# Nanobody variants against Trichinella CDGSH iron-sulfur domain-containing protein 1

The target is CDGSH iron-sulfur domain-containing protein 1 from Trichinella.

Target sequence: MPTFMDIARDFFIFVVGTCTGYLISKSTELGSKKEQLVNLSIEKESAKIVHSVDIEDIGELKAYCRCWRSKSFPFCDGSHTDHNINTGDNVGPLIVKRSP

Starting nanobody, numbered sequentially along the chain: EVQLVESGGGLVQPGGSLRLSCAASGFTYSADNESWVRQAPGKGLEWVSYISYDGGYINYADSVKGRFTISRDNSKNTLYLQMNSLRAEDTASYYCAREDYSRGGEMVWGQGTLVTVSS

Computed backbone of the complex, before any changes:
Amino acid sequence: MPTFMDIARDFFIFVVGTCTGYLISKSTELGSKKEQLVNLSIEKESAKIVHSVDIEDIGELKAYCRCWRSKSFPFCDGSHTDHNINTGDNVGPLIVKRSP
Amino acid sequence: EVQLVESGGGLVQPGGSLRLSCAASGFTYSADNESWVRQAPGKGLEWVSYISYDGGYINYADSVKGRFTISRDNSKNTLYLQMNSLRAEDTASYYCAREDYSRGGEMVWGQGTLVTVSS
Repeated sequence: MPTFMDIARDFFIFVVGTCTGYLISKSTELGSKKEQLVNLSIEKESAKIVHSVDIEDIGELKAYCRCWRSKSFPFCDGSHTDHNINTGDNVGPLIVKRSP
Repeated sequence: EVQLVESGGGLVQPGGSLRLSCAASGFTYSADNESWVRQAPGKGLEWVSYISYDGGYINYADSVKGRFTISRDNSKNTLYLQMNSLRAEDTASYYCAREDYSRGGEMVWGQGTLVTVSS
């Protein structure tokens, strides 16, 4: 026959388990906030990253990074290919070209 | 019809060298962005190297940096991968891939050439 102490202990364990699960869920949400950043590592000392290109400097064709992983940012260096292979993503460069 | 054909694979001892070629035909531009990608037996794809259409931007995976050299001869429409100081872990099928800019950057793949590094 369960005593009052048995019932109180079981209720306490249930409450602690429920609160612990809730807190873990909240921590998981907070811990994932960094994953929403687009620019993880490029020129983080700058308040904002802006590049401009004169049309005269493009020549026949230029490829610009849209994956934010290029070591030669803002120019494409193929890093999007490695990223896509590893993650299943579909990002590619911006191609600016003269019509043939 | 666009086509990429790799050649130059084979059996080589550790420490040896090979040069892979990738002949392109049917493409609108004389050059596009091009890559080498490899697949070891039983493993997934691993990007190896990249060269931009103008040759101005070249990148390598850390695992091959200093040992492999990508290059291109636009007059022959051919991409190369010079592989030096080969190791057993370089054993893989090597594929060239080209982003066909006349078709919105569609990836075109060759059929691959096998490189086996074994004593």

All structures and binding outcomes described here come from computation, not experiment.

## Asn59Ile

Asn59Ile, in CDR2, is predicted to impair binding relative to the starting design. Asn59 hydrogen-bonds to target Asp77, whereas the variant cannot be placed reliably on the target. Isoleucine has no polar side-chain group to offer a carboxylate, which may explain the loss. The starting design is kept.

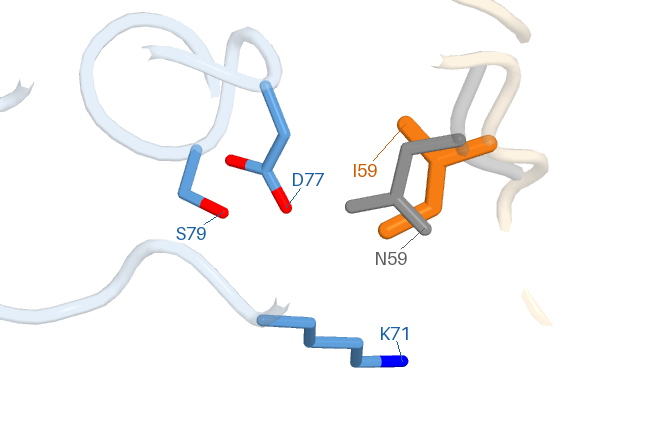
Asn59Ile near target Lys71, Asp77 and Ser79, with the old side chain in gray, the new one in orange and target residues in blue. The close-ups each come from a single predicted structure, whose polar contacts are dashed; the discussion ignores those that don't recur across predictions.

## Tyr101Phe

With Tyr101Phe in CDR3, predicted affinity falls. Tyr101 rests against target Leu61 and Ile95, two hydrophobic strand residues, and the variant has no dependable binding pose. Phenylalanine lacks only the hydroxyl and should suit such neighbors, so the contacts do not explain the result. Tyr101 stays.

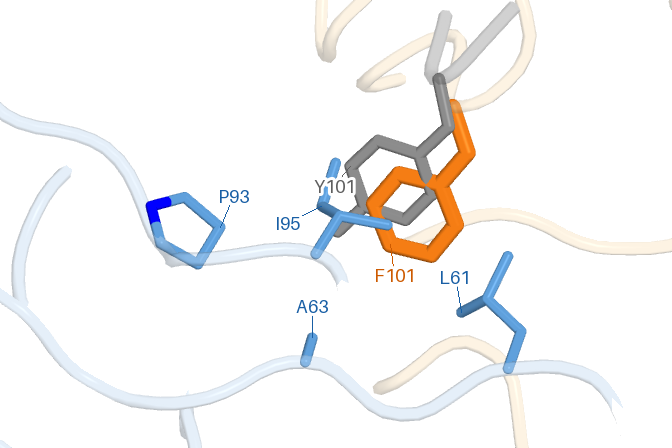
Tyr101Phe with target Leu61, Ala63, Pro93 and Ile95.

## Asp54Arg

The CDR2 variant Asp54Arg is a poorer predicted binder. Asp54 only grazes target Lys62, and with arginine the position of the nanobody becomes uncertain. A long, positively charged side chain near that lysine could be repelled, although no reliable structure supports this inference. The mutation is dropped.

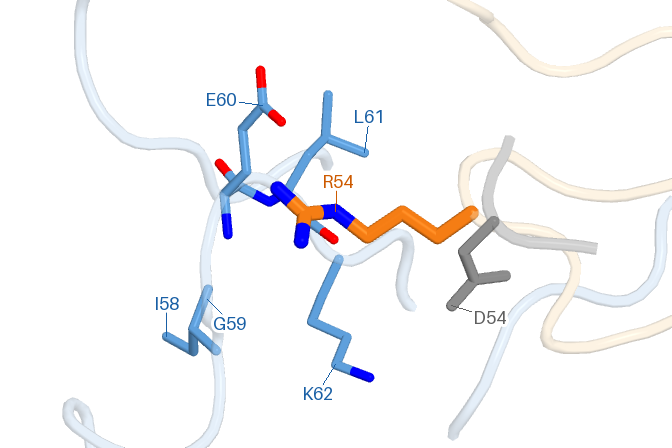
Asp54Arg, superimposed on the earlier design's pose, beside target residues Ile58 to Lys62.

## Ala31Thr

Ala31Thr, in CDR1, is predicted to stabilize the complex. Ala31 makes no consistent contact, while the larger threonine reaches target Glu60, plausibly extending the interface along this loop. Elsewhere, binder Asn59 gains a hydrogen bond to target Ser79, and binder Tyr53 loses its packing and backbone hydrogen bond with target Lys62. This variant becomes the best design so far.

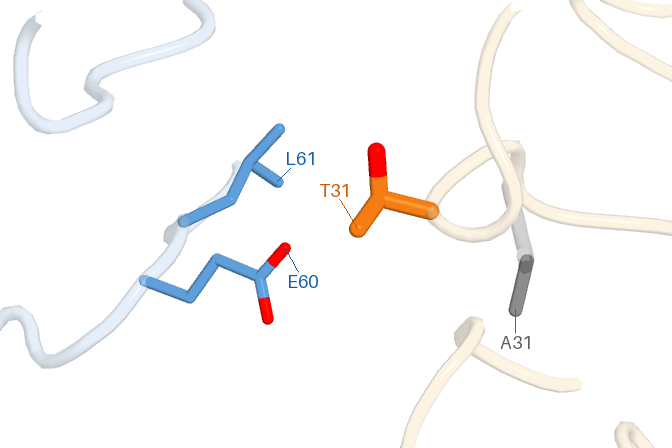
Ala31Thr beside target Glu60 and Leu61.

## Met107His

Met107His, in CDR3, is predicted to bind worse than the best design so far. Neither methionine nor histidine touches the target consistently, so direct contacts offer no explanation. An effect on the shape of CDR3 is possible. Met107 is retained.

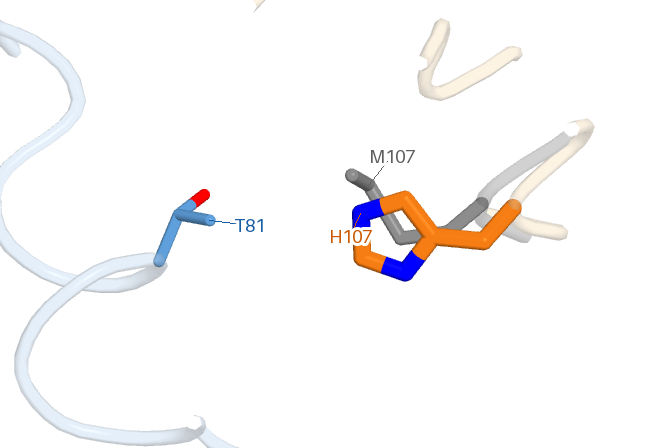
Met107His with target Thr81.

## Tyr57Phe and Glu99Asn

Together, Tyr57Phe in CDR2 and Glu99Asn in CDR3 are predicted to destabilize the complex severely. Beforehand, Tyr57 lies against target Ser72 and Phe75, and Glu99 hydrogen-bonds to target His80. The variant yields no trustworthy pose. The shorter, neutral asparagine may fail to reach the histidine, but its effect cannot be separated from that of removing the tyrosine hydroxyl. Neither mutation is kept.

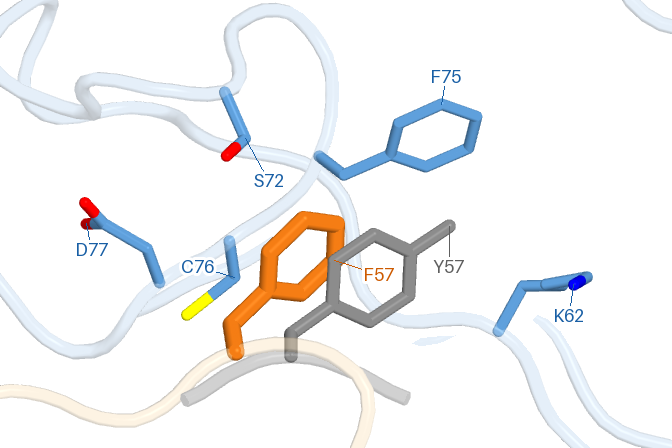
Tyr57Phe with target Lys62, Ser72, Phe75, Cys76 and Asp77.

## Ser35Asn and Tyr57Met

Predicted affinity rises when Ser35Asn in CDR1 is combined with Tyr57Met in CDR2. Ser35 has no regular partner, and Asn35 just brushes target Thr81. Tyr57 contacts target Ser72 and Phe75, whereas Met57 contacts Ser72 and Asp77. Binder Asn59 also exchanges its hydrogen bond to target Ser79 for one to the Asp77 backbone.

The flexible methionine may let CDR2 settle more closely around this target loop, though neither mutation can be credited alone. Both join Thr31 in the best design so far.

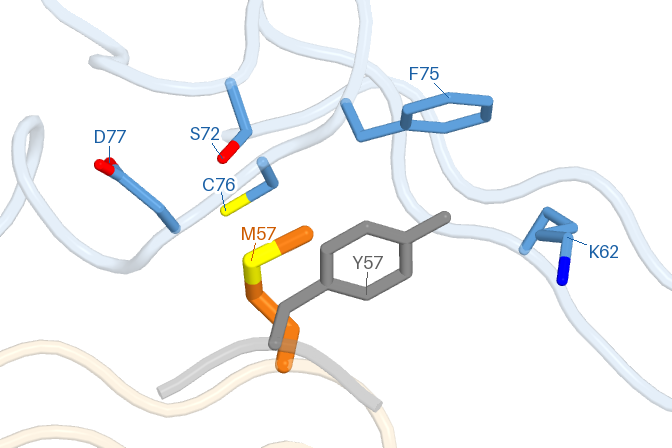
Tyr57Met with target Lys62, Ser72, Phe75, Cys76 and Asp77.

## Glu106Lys

Glu106Lys, in CDR3, leaves predicted binding essentially unchanged. Neither side chain engages the target, which probably explains why the charge reversal is tolerated. It is not carried forward.

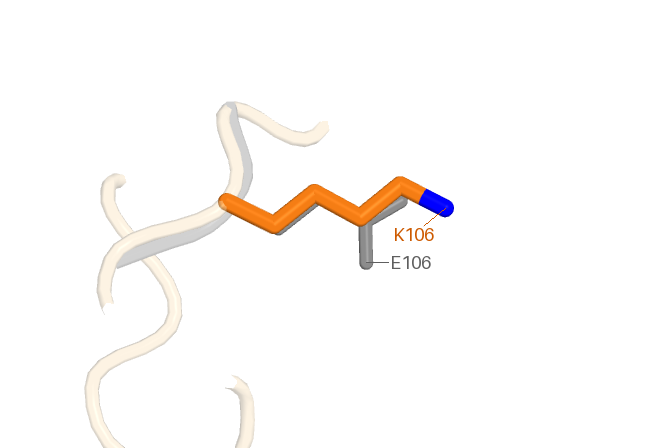
Glu106Lys, with no target residue close enough to be drawn.

## Tyr50Arg

Tyr50Arg, in CDR2, is predicted to bind far worse. Tyr50 lies against target Asp77 and Gly78. Arginine still touches Gly78, hydrogen-bonds to the backbone of both residues and forms a salt bridge with target Asp82.

However, the nanobody shifts. Binder Tyr29 gains contact with target Leu61, but binder Tyr53 loses its packing and backbone hydrogen bond there, and binder Trp47 leaves target Thr81. The new polar bonds apparently cannot replace the fit of a flat ring against the exposed backbone at a glycine. Tyr50 stays.

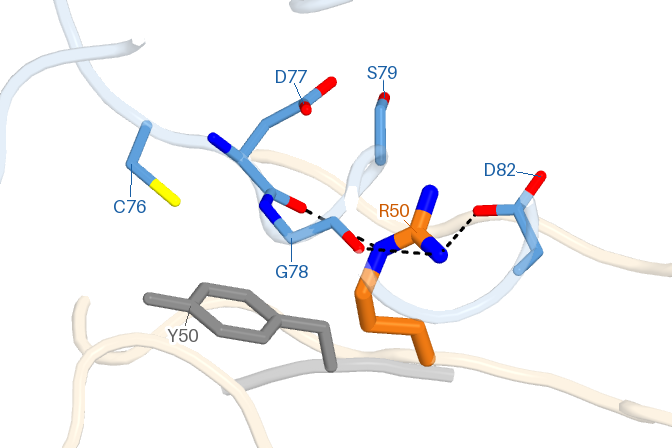
Tyr50Arg with target Cys76, Asp77, Gly78, Ser79 and Asp82.

## Glu99Thr

Glu99Thr is predicted to impair binding. Glu99 in CDR3 both hydrogen-bonds to and packs against His80 in a target helix, while threonine makes no lasting contact. The position seems to need the reach of glutamate, and perhaps its charge, a reading that also fits the earlier variant containing Asn99. Glu99 is retained.

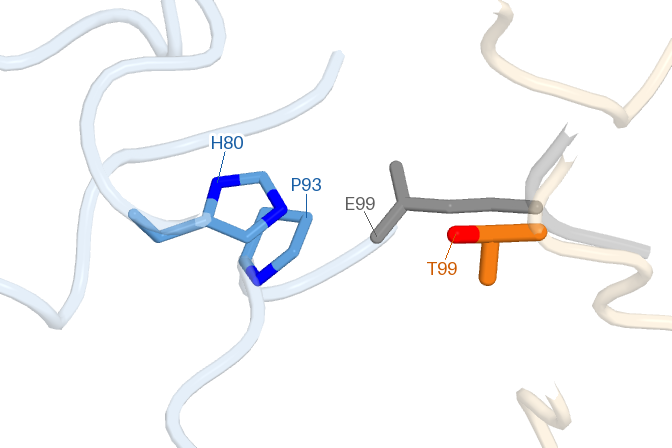
Glu99Thr with target His80 and Pro93.

## Met57Lys

Met57Lys gives a poorer predicted binder. Methionine contacts target Ser72 and Asp77, whereas lysine contacts Ser72 and Phe75. Despite its positive charge, it forms no salt bridge with Asp77. This CDR2 site may prefer a neutral side chain that packs against the aspartate, and Met57 is kept.

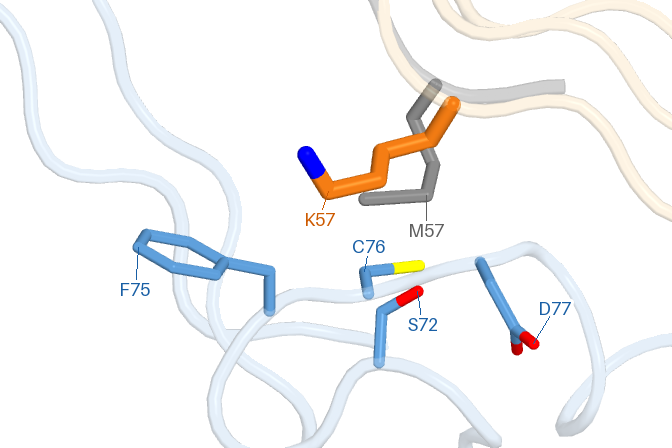
Met57Lys with target Ser72, Phe75, Cys76 and Asp77.

## Asn33Pro

Asn33Pro, in CDR1, is predicted to improve binding. Asn33 has only a glancing contact with target Ala63, and proline has no persistent contact at all. Meanwhile, binder Tyr101 regains packing against target Leu61. The benefit is therefore likely to be indirect: proline restricts the backbone and may hold the neighboring loops in a favorable arrangement. Pro33 is added to the best design so far.

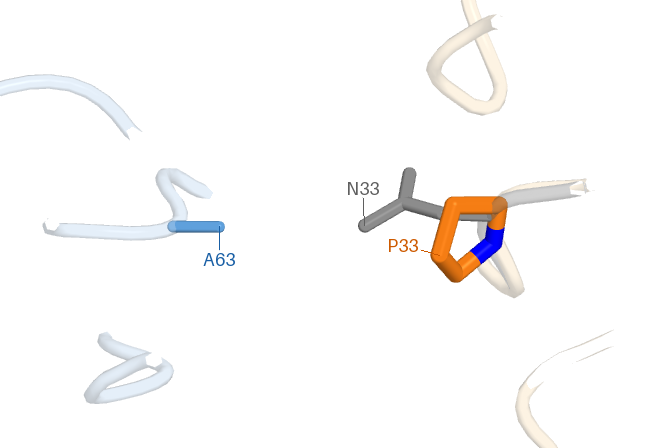
Asn33Pro with target Ala63.

## Tyr50Ala

With Tyr50Ala, predicted affinity falls sharply. Where the tyrosine ring covers target Asp77 and Gly78, the alanine methyl group scarcely reaches them. Binder Met57 picks up target Phe75, and binder Asn59 trades its hydrogen bond with the target's Asp77 backbone for one with Ser79. These adjustments seem unable to compensate for the missing ring, and the mutation is discarded.

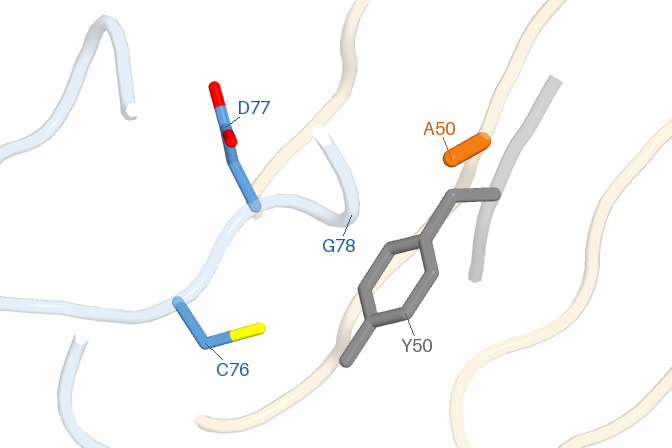
Tyr50Ala with target Cys76, Asp77 and Gly78.

## Tyr50Asn

Tyr50Asn is predicted to destabilize the complex greatly. Asparagine replaces the ring's packing against target Asp77 and Gly78 with hydrogen bonds to their backbone. Binder Asn35 and Trp47 gain contacts with target Thr81 and Ile85, respectively. At the other edge, binder Thr31 loses target Glu60 and Leu61, and binder Tyr53 loses its bond to the Leu61 backbone. As with arginine, hydrogen bonding appears a poor substitute for aromatic packing, so Tyr50 remains.

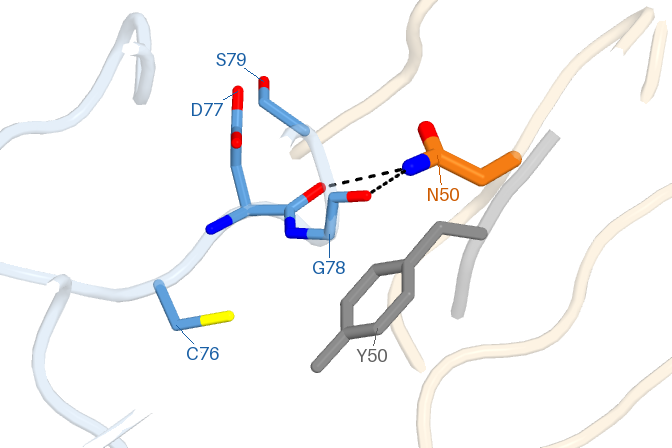
Tyr50Asn with target Cys76, Asp77, Gly78 and Ser79.

## Tyr53Met and Met57Arg

The CDR2 pair Tyr53Met and Met57Arg makes a much poorer predicted binder. Tyr53 packs against target Glu60 and Leu61 and hydrogen-bonds to the Leu61 backbone, while Met53 keeps only the Leu61 packing. Arg57, like lysine before it, contacts target Ser72 and Phe75 instead of Ser72 and Asp77.

Binder Thr31 loses target Glu60 and Leu61, and binder Tyr101 also loses Leu61. Binder Asn35 gains packing against target Thr81, and binder Asn59 a hydrogen bond to target Ser79. Reduced coverage of Leu61 may add to the cost of a charge at binder position 57, but the shares are unresolved. Both mutations are dropped.

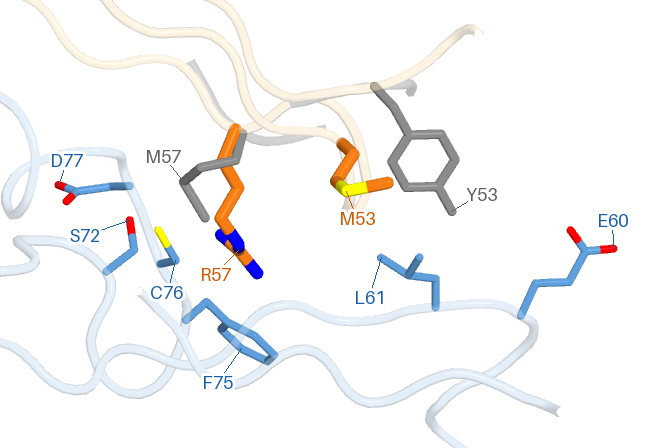
Tyr53Met and Met57Arg with target Glu60, Leu61, Ser72, Phe75, Cys76 and Asp77.

## Tyr53Phe

Tyr53Phe is predicted to bind about as well as the best design so far. Phenylalanine preserves the packing against target Glu60 and Leu61 but lacks the hydrogen bond to the Leu61 backbone. The ring thus seems to matter more than that bond. With no clear gain, Tyr53 is retained.

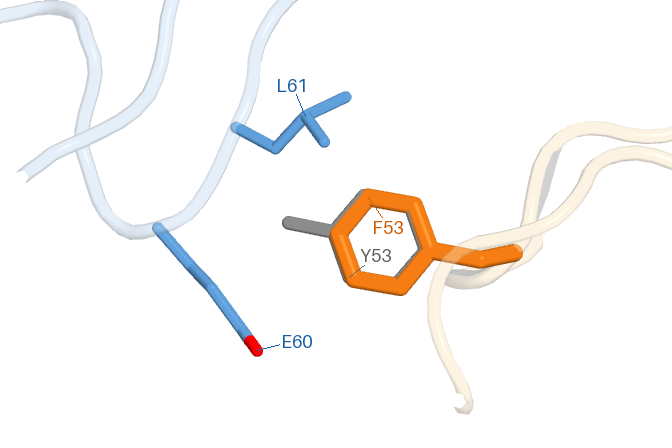
Tyr53Phe beside target Glu60 and Leu61.

## Thr31Asp and Tyr50Thr

Combining Thr31Asp in CDR1 with Tyr50Thr in CDR2 is predicted to impair binding heavily. Thr31 packs against target Glu60 and Leu61, whereas Asp31 puts a negative charge near that glutamate. Thr50 still contacts target Asp77 and Gly78, though it offers less surface than tyrosine.

Binder Asn59 gains hydrogen bonds to target Lys71 and Ser79 but loses the one to the Asp77 backbone. Binder Met57 gains target Phe75, and binder Tyr101 loses target Leu61. Charge repulsion and removal of the ring could both contribute, and neither mutation is kept.

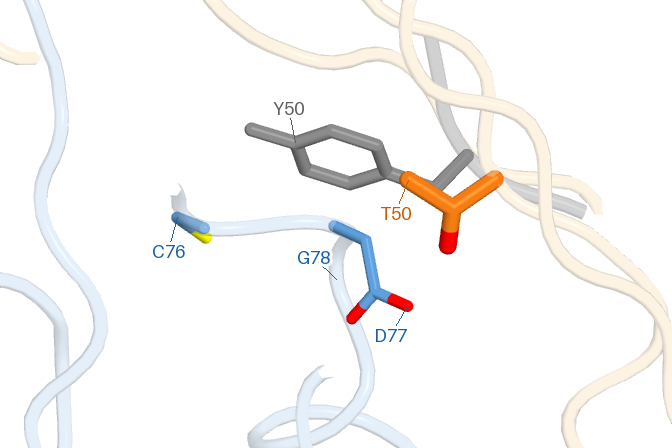
Tyr50Thr with target Cys76, Asp77 and Gly78.

## Tyr50Asn and Tyr53Phe

Tyr50Asn together with Tyr53Phe is predicted to bind worse than the best design so far. Asn50 hydrogen-bonds to the target's Asp77 backbone in place of the ring's packing against Asp77 and Gly78. Phe53 keeps contact with target Leu61 but loses Glu60 and the backbone hydrogen bond.

Binder Asn35, Met57 and Tyr101 gain contacts with target Thr81, Cys76 and Ala63, respectively. Binder Thr31 loses target Glu60 and Leu61, and binder Asn59 no longer packs against target Asp77. The single variants point to Tyr50Asn as the likely cause, although the contacts do not clearly show why the penalty is milder here. The pair is not adopted.

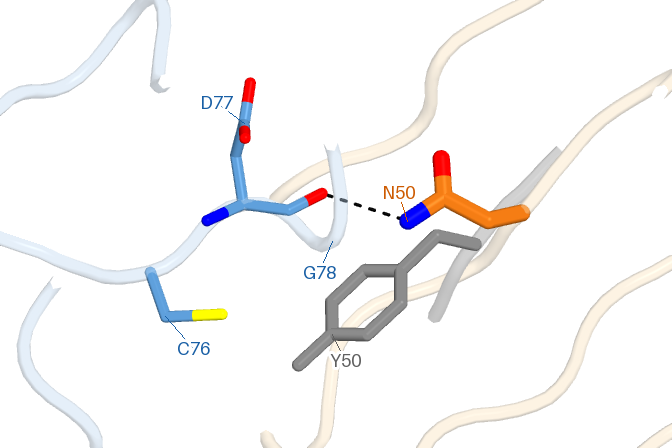
Tyr50Asn with target Cys76, Asp77 and Gly78.

## Tyr101Pro

Predicted affinity falls steeply with Tyr101Pro. Tyr101 spans target Leu61 and Ile95, whereas proline only skims Ile95, and binder Thr31 also loses target Glu60 and Leu61. Proline probably leaves this hydrophobic patch uncovered and may distort CDR3. Since phenylalanine is also disfavored, hydrophobic bulk alone does not account for the preference. Tyr101 stays.

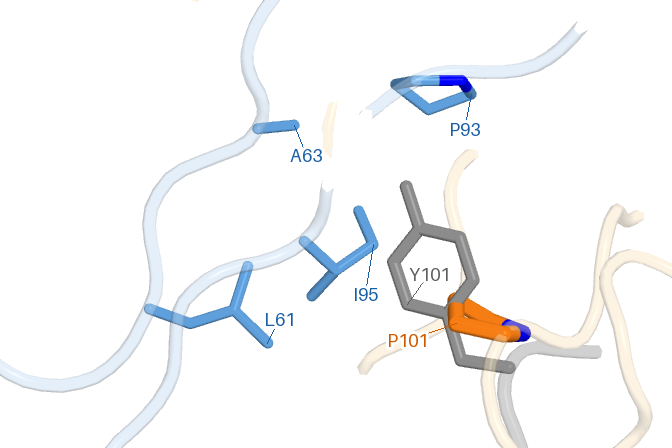
Tyr101Pro with target Leu61, Ala63, Pro93 and Ile95.

## Final design

The best design overall carries Ala31Thr, Asn33Pro, Ser35Asn and Tyr57Met. It is predicted to bind far better than the starting nanobody, with a confidently modelled interface.

Final sequence: EVQLVESGGGLVQPGGSLRLSCAASGFTYSTDPENWVRQAPGKGLEWVSYISYDGGMINYADSVKGRFTISRDNSKNTLYLQMNSLRAEDTASYYCAREDYSRGGEMVWGQGTLVTVSS

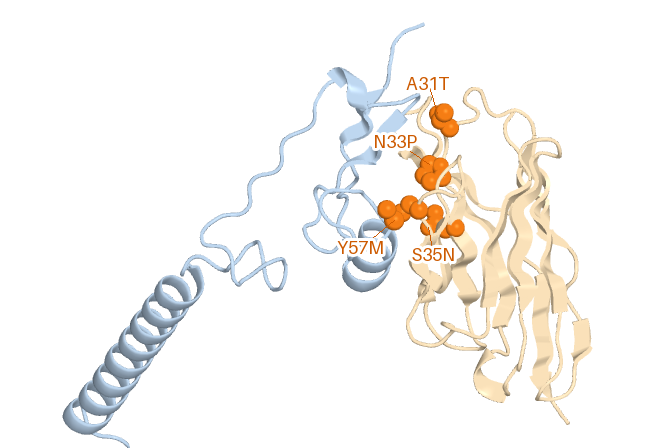
The final complex, with the target in pale blue, the binder in pale orange and side chains that differ from the start as orange spheres.

## What the predictions favor

At the target loop containing Asp77 and Gly78, the predictions favor the broad ring of binder Tyr50, supported by Asn59 as a hydrogen-bond partner for the aspartate. Neutral, flexible Met57 suits the neighboring surface at target Ser72 and Asp77, although its predicted gain is seen only together with Asn35.

Around target Glu60, Leu61 and Ile95, they favor uncharged packing residues on the binder: threonine at 31, tyrosine or phenylalanine at 53, and tyrosine at 101. Binder Pro33 appears to help indirectly. Target His80 is best served, among the residues tried, by the long, acidic side chain of binder Glu99.

The binder's framework completes the modelled interface, though these positions are untested. Val37 meets target Ile85, Trp47 meets target Thr81 and Asp82, and Asp62 forms a salt bridge with target Lys71, which also lies near the like charge of binder Lys65.

The predictions argue against replacing binder Tyr50 with smaller or charged residues, even when new hydrogen bonds result. They also disfavor positive charge at binder positions 54 and 57, isoleucine at 59, shorter side chains at 99, phenylalanine or proline at 101, and histidine at 107. An acidic residue at binder position 31, next to target Glu60, is probably best avoided too, although it is not tested alone.